Mutating a minibinder against a DUF538 family protein

The starting design was a helical minibinder of 64 residues, with its first and third helices resting on a largely hydrophobic patch of strands and loops in a DUF538 family protein from flowering plants (Mesangiospermae). All structures here were modeled, and the effects on binding are estimates that have not been tested by experiment.

Target sequence: MAGSVAVEEGRRAGAEVVHGAAECYQHSLKMLEELGFPKGVLPLKNLEECGWVQATGFVWMKQREPYEHFFKGTNTRVRYDREVTAYVESRRMKRMTGVRSRQVMLWVPITEMSMQPDGEKIYFKSAVGIGRAFPVSAFVDDDEEKEEEEEKKLDEEKMNGDQKAVEAP

Starting design: QSDEERAEKVLDFALNYARKNGIKFSEKKRKAFERLEKLLRKNMDDEDEAVKYWIALMKLLMSQ

In silico complex, binder last:
């Protein structure tokens, strides 16, 4: 073992690499925004390392442990390996690894996702070669729903002290 | 669910997919499907292998 931390080599050479949960989260949000994807489309948790090779588009996102997410808006379960990789470009991630969706009693790899031309749907392609498109709101709503729950908790704590009314029709 | 029950559901899905999409089985395609079916059933206890044969089977159905 070299006397230092392993350096990036191969397809990871030249990457901008960040470590730590907060830094990786911000890195992933910036990446999604630059690519034109909603925040909630890639809901990875407890990231410890992320890299992005700008010259080739290769990215990796390393979690502390595998994560399974339920997308309420699409009624789908998705598993993320400890390490997720892809080649990214504007509005598209291709050659994805580490992402599988539950389909017919099997966990089938998802290999690509892309924004449809109208910007209203996201297309996901499986290793079978068949894809499905879902409205962008299915992912923004998941992200907003979590933020709204946190904001409501904060408002309720303030209301206990300040007795503010919470809007709602 | 047992591996056998899982395999039956997966294969039933594949056959229903074929029927719903008007996919016809030539003799060659039927023989290839039967081979992939055997491999899928044999390897249902190994998720990676089962998925590999499932992908091949679905691609076979979609081929000309």
């Amino acid at each position: 073992m070299a006397g230092s931390v392993a350096v990036e080599e191969g397809r990871r050479a030249g990457a901008e690499v960040v470590h730590g949960a907060a830094e990786c989260y911000q890195h992933s949000l910036k990446m999604l925004e630059e690519l034109g994807f909603p925040k909630g489309v890639l809901p990875l948790k407890n990231l410890e390392e992320c890299g992005w090779v700008q010259a080739t588009g290769f990215v990796w996102m390393k979690q502390r442990e595998p994560y399974e997410h339920f997308f309420k808006g699409t009624n789908t379960r998705v598993r993320y390996d400890r390490e997720v990789t892809a080649y990214v470009e504007s509005r598209r991630m291709k050659r994805m690894t580490g992402v599988r969706s539950r389909q017919v009693m099997l966990w089938v790899p998802i290999t690509e996702m892309s924004m449809q031309p109208d910007g209203e749907k996201i297309y996901f392609k499986s290793a079978v070669g068949i894809g499905r498109a879902f409205p962008v709101s299915a992912f923004v709503d998941d992200d907003e729903e979590k933020e709204e729950e946190e904001e409501k908790k904060l408002d309720e704590e303030k209301m206990n002290g300040d007795q503010k009314a919470v809007e709602a029709p | 669910q047992s591996d056998e029950e899982r395999a039956e559901k997966v294969l039933d899905f594949a056959l229903n997919y074929a029927r719903k999409n008007g996919i016809k089985f030539s003799e060659k395609k039927r023989k290839a499907f039967e081979r992939l079916e055997k491999l899928l059933r044999k390897n249902m206890d190994d998720e990676d292998e089962a998925v590999k044969y499932w992908i091949a089977l679905m691609k076979l159905l979609m081929s000309q």

In helix 1, binder R6 and K9 lay against target M105, V10 and F13 against target V104, and Y17 against target I130. Binder V10, M44, V51 and W54 surrounded target L106. In helix 3, E47 hydrogen-bonded to the backbone of target W107, while I55, M58, K59 and M62 covered target V128. Throughout, residues numbered 100 or above belong to the target, and all others to the binder.

The first variant combined Y17M in helix 1, M44Y in a loop and E47D in helix 3, replacing residues that touched I130, L106 and the W107 backbone, respectively. Predicted binding was far weaker than for the starting design. The binder could not be placed reliably on the target, so no contacts showed which mutation was responsible.

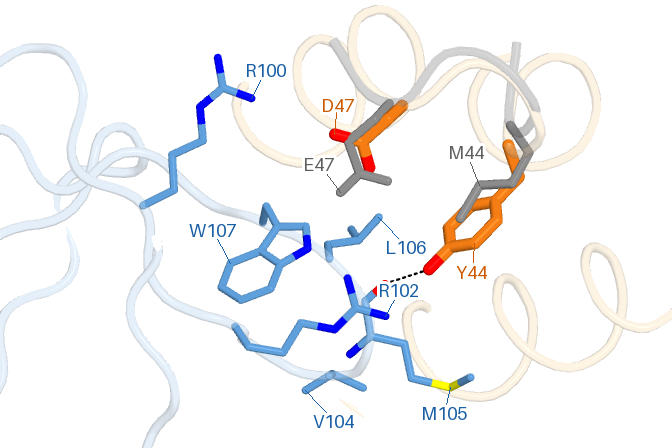
Binder E47D and M44Y near target R102, L106 and W107, with old side chains in gray, new ones in orange and target residues in blue. These views use one predicted model apiece and draw its polar contacts as dashes; some don't hold up in repeat predictions, and the text doesn't count them.

K9V, F13M and Y17R changed three helix 1 residues of the starting design that rested on M105, V104 and I130. Together they were predicted to impair binding. V9 and M13 kept their partners, but R17 made no lasting contact. Losing the aromatic cover on I130 may have contributed, although the three effects could not be separated.

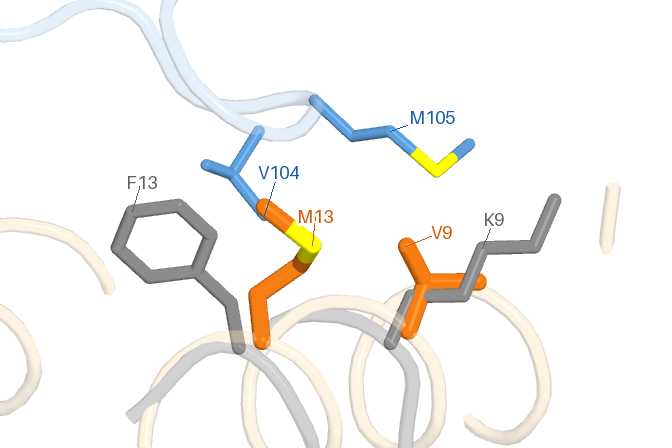
Binder K9V and F13M beside target V104 and M105.

F13W, on its own, enlarged the helix 1 ring that lay on V104. It was predicted to improve binding, and this variant became the best design so far. W13 still touched V104, while binder K59 lost contact with V128. The broader indole ring may have buried the hydrophobic loop more fully.

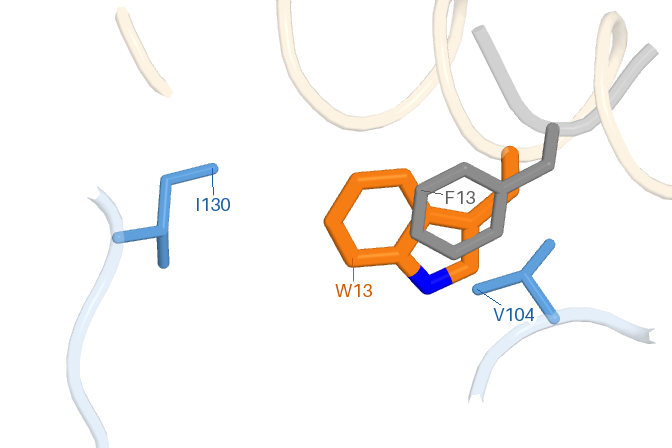
Binder F13W with target V104 and I130.

In this new background, E47 formed a salt bridge with R102 and leaned on W107 as well as bonding to its backbone. E47N substituted a shorter, uncharged side chain and was predicted to destabilize the complex greatly. N47 retained only the backbone hydrogen bond, suggesting that the charge pair or the packing mattered in this setting.

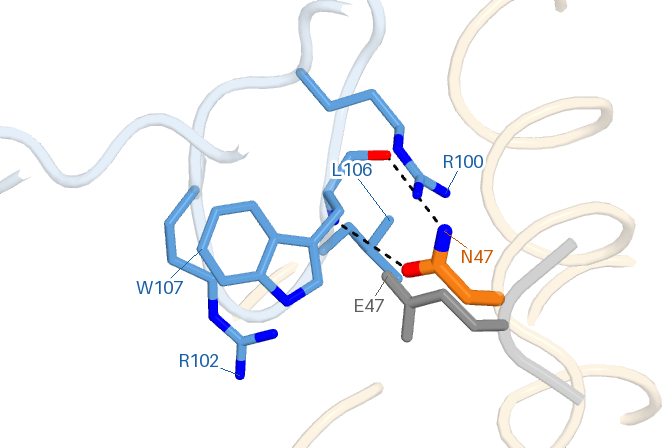
Binder E47N among target R100, R102, L106 and W107.

The next variant paired K9V with W13E, at the helix 1 positions touching M105 and V104. Its predicted binding was weaker than that of the F13W design. Both new residues reached the same partners, but binder M44 came away from L106. A carboxylate is costly to bury against valine, which makes E13 a plausible cause.

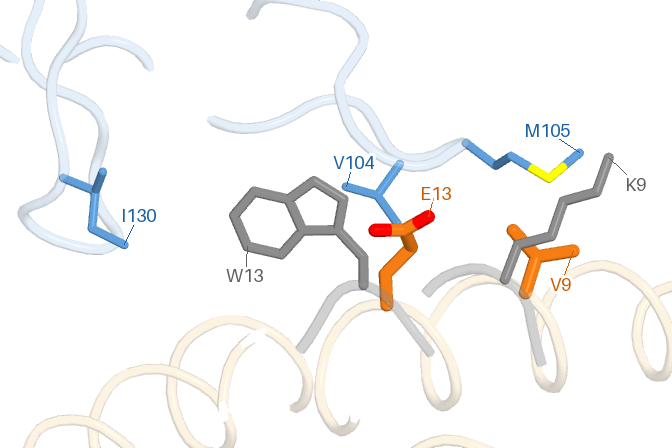
Binder K9V and W13E near target V104, M105 and I130.

V10L lengthened a helix 1 side chain in contact with V104 and L106. The mutation was predicted to be roughly neutral and was not kept. L10 touched the same two residues, while packing was lost between Q1 and M105, M44 and L106, and E47 and W107. Any gain from the extra bulk may have been offset by those losses.

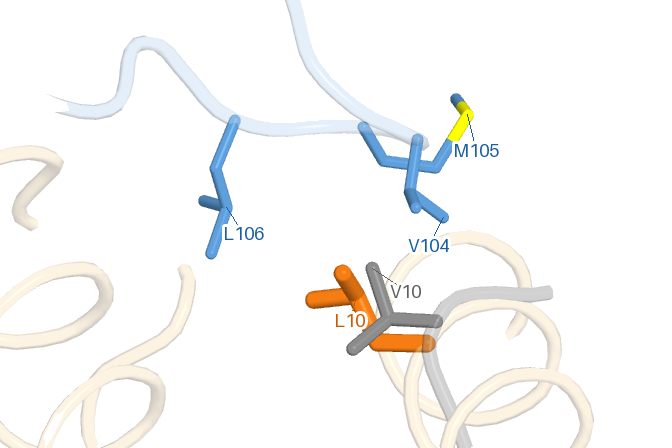
Binder V10L beside target V104, M105 and L106.

K9V and V10L were then made together in the F13W design, where K9 touched M105 and V10 touched V104 and L106. Predicted binding was stronger, and both mutations were carried forward. Their partners were unchanged, and Q1 and M44 again lost packing, so the contacts did not readily explain the gain. Since V10L alone had made little difference, K9V appeared to help in its company, perhaps because a compact nonpolar side chain suits the target methionine better than lysine does.

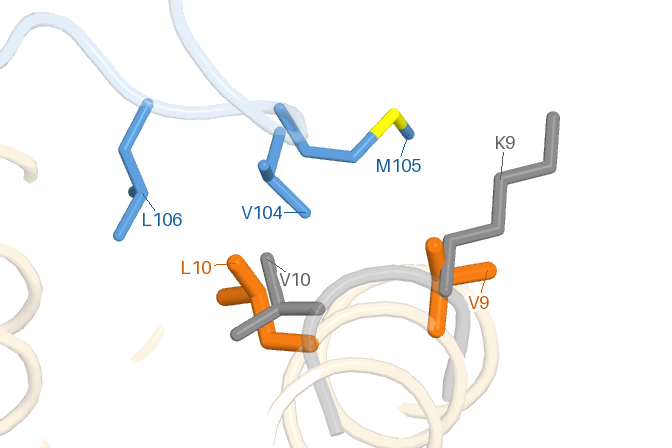
Binder K9V and V10L with target V104, M105 and L106.

Q1M changed the N-terminal residue, which only grazed M105, and A14I changed a helix 1 residue with no regular target partner. Relative to the best design so far, the pair was predicted to be deleterious. M1 still only brushed M105, I14 stayed off the target, and binder W54 gained contacts with V108 and V128. These contacts offered no clear reason for the decline.

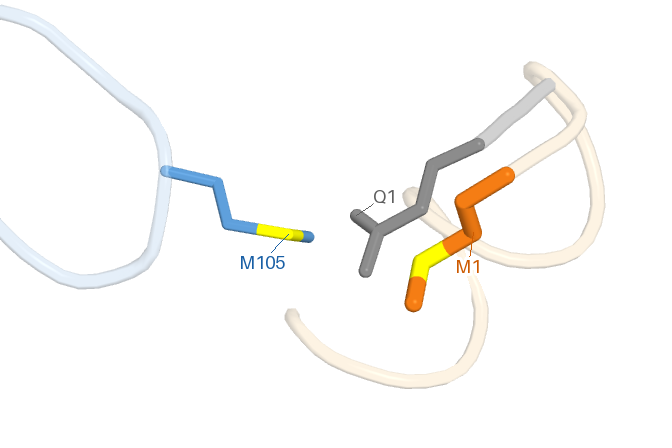
Binder Q1M near target M105.

V9I added a carbon to the side chain on M105, while Y17A removed the ring that lay on I130. This variant was predicted to impair binding severely. I9 stayed on M105, but A17 did not reach the target. Although W54 gained V108, binder D48 lost a salt bridge with R100, and M62 left V128. Truncating the tyrosine was the more drastic change and the likelier cause, but it was not tested alone.

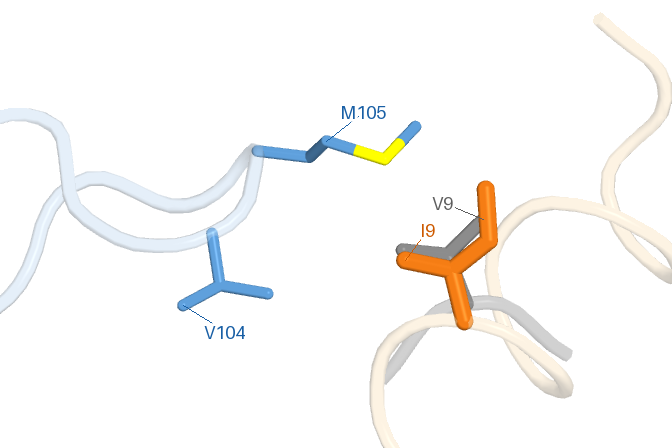
Binder V9I beside target V104 and M105.

Y17V, E47H and W54S altered both contacting helices at once. Y17 had touched I130, E47 had engaged R102, L106 and the W107 backbone, and W54 had rested on L106. Predicted binding became much weaker, and no dependable arrangement of the complex emerged. Giving up two aromatic rings and an acid together probably removed too much of the interface.

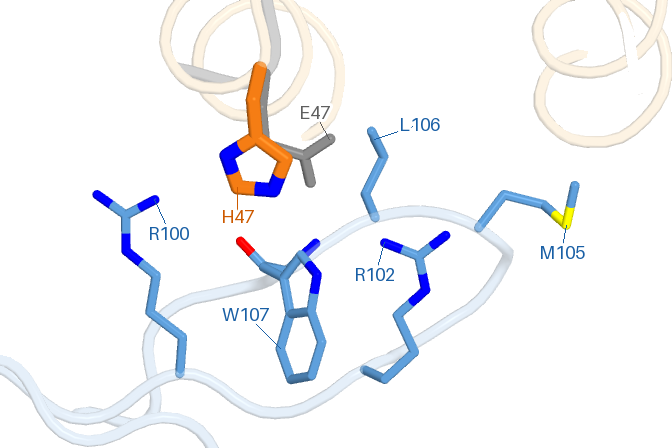
Binder E47H, overlaid on the earlier design's pose, with target R100, R102, M105, L106 and W107.

Another variant combined A14I, E47N and M62K. A14 had no steady target contact, E47 held R102, L106 and the W107 backbone, and M62, late in helix 3, lay on V128 and I130. The combination was predicted to stabilize the complex and became the best design so far. I14 remained off the target, N47 pressed against W107 and bonded to its backbone, and K62 hydrogen-bonded to the backbone of G129. Binder W13 replaced Y17 on I130, and M44 and A50 settled onto L106.

E47N had fared badly alone in an earlier background, and A14I had been part of an unfavorable pair. Here the new backbone bond and rearranged packing may have outweighed the lost salt bridge, though no single mutation could be credited. A mutation's effect can depend on what accompanies it.

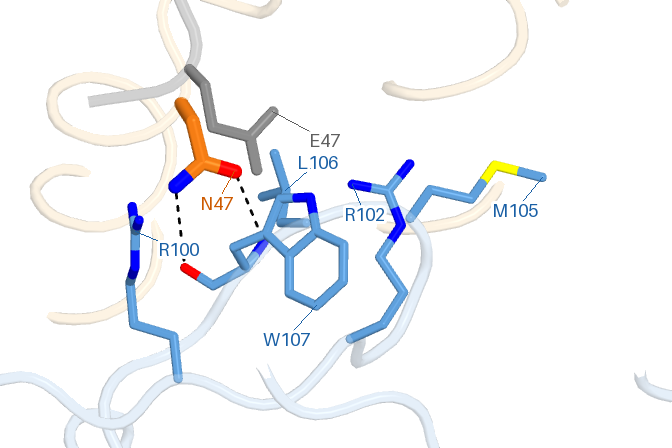
Binder E47N with target R100, R102, M105, L106 and W107.

By now W54 in helix 3 touched Q103, V104, L106, V108 and V128. W54M exchanged its ring for a flexible chain and was predicted to be strongly deleterious. M54 merely skimmed L106 and V128, M44 lost L106, and Y17 returned to I130. Hydrophobic character was apparently not enough, and the site seemed to need the breadth of tryptophan to span both target segments.

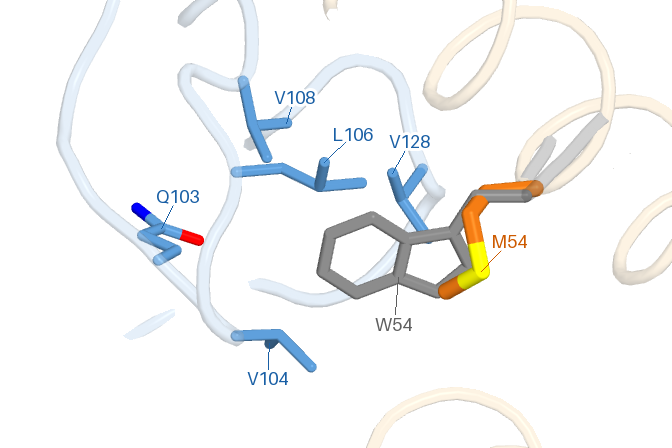
Binder W54M among target Q103, V104, L106, V108 and V128.

M44Y placed an aromatic ring at the loop position where methionine touched L106. Predicted binding was far weaker than for the best design so far. The binder's placement was too uncertain to read new contacts, as in the earlier variant containing M44Y. A rigid, bulky tyrosine may not fit where methionine can bend into place.

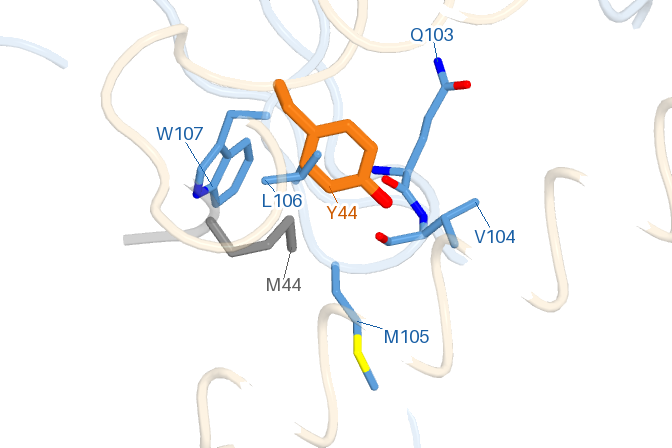
Binder M44Y, overlaid on the earlier design's pose, with target Q103 through W107.

W13F shrank the ring covering V104 and I130, and K62Y replaced the lysine bonded to the G129 backbone. The two were predicted to destabilize the complex substantially. No trustworthy binding geometry was obtained, leaving reduced hydrophobic cover and loss of the lysine's hydrogen bond as possible explanations.

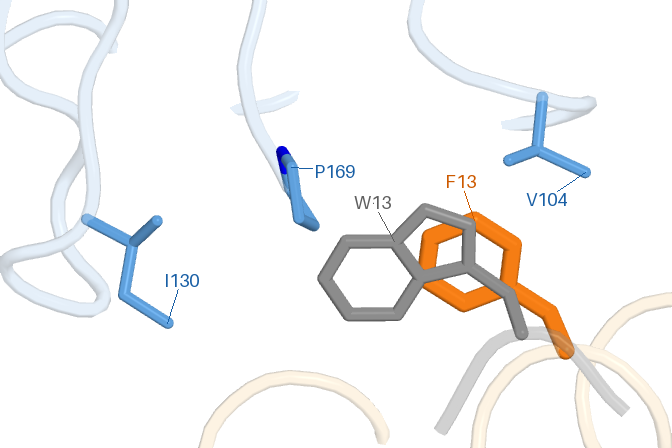
Binder W13F near target V104, I130 and P169.

K62Y was then made alone, changing the partner of G129 while leaving W13 intact. This too was predicted to impair binding greatly, and again the binder had no reliable placement. K62Y was thus sufficient for a large loss, and the separate effect of W13F here remained unknown. Tyrosine may be too rigid for a position that had accommodated flexible methionine and lysine.

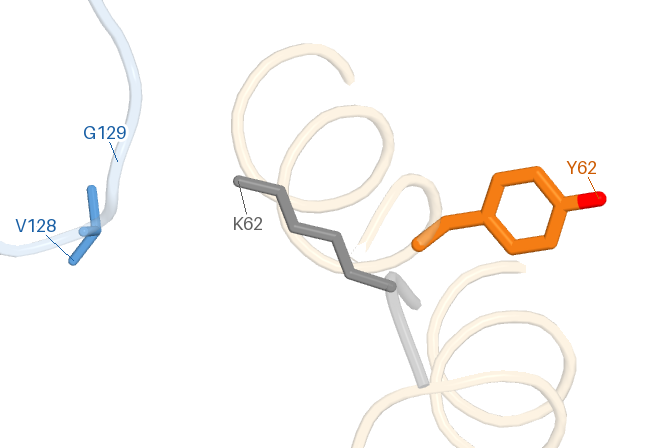
Binder K62Y beside target V128 and G129.

D48N converted the helix 3 aspartate that paired with R100 into an amide of similar size. Predicted binding was much weaker. N48 made only glancing contact with R100, while Y17 regained I130. Because the mutation removed charge with little change in shape, the lost salt bridge was the likely reason.

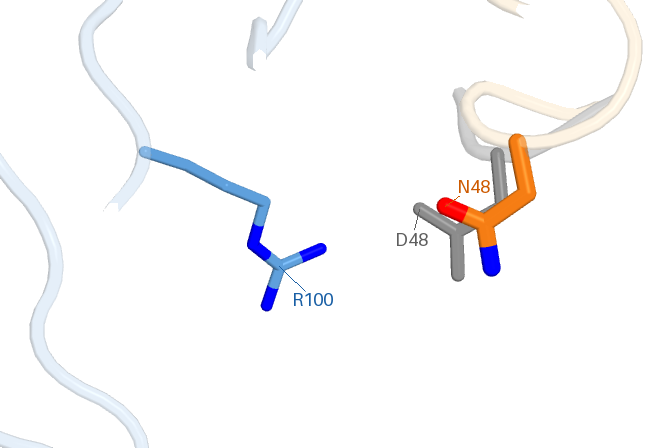
Binder D48N with target R100.

The best design overall carried K9V, V10L, F13W, A14I, E47N and M62K. Its interface was modeled with confidence, and its predicted binding was far stronger than that of the starting design.

Final design: QSDEERAEVLLDWILNYARKNGIKFSEKKRKAFERLEKLLRKNMDDNDEAVKYWIALMKLLKSQ

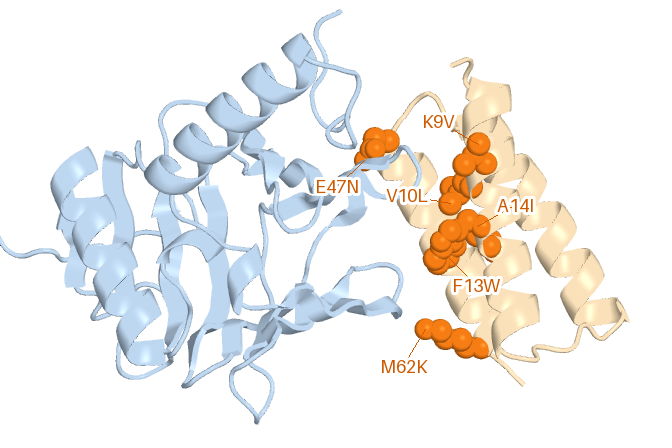
The whole final complex, with the target in pale blue, the binder in pale orange and side chains that differ from the start as orange spheres.

The predictions favor a binder that covers target V104, M105, L106, V128 and I130 with nonpolar side chains. Tryptophan is preferred at binder position 54, bridging the two target segments, and at 13, over V104 and I130. Valine at 9 with leucine at 10 suits the target loop, while a flexible M44 joins A50 and V51 around L106, and I55 covers A127 and V128. The favored polar contacts are an acid at 48 facing R100 and hydrogen bonds from R6, N47 and K62 to the backbones of M105, W107 and G129, although asparagine at 47 was favored only alongside A14I and M62K. The predictions argue against tyrosine at 44 or 62, a slimmer side chain at 54 and loss of the charge at 48. Less directly, since the evidence came from combined mutations, they also discourage giving up the aromatic rings at 13 and 17.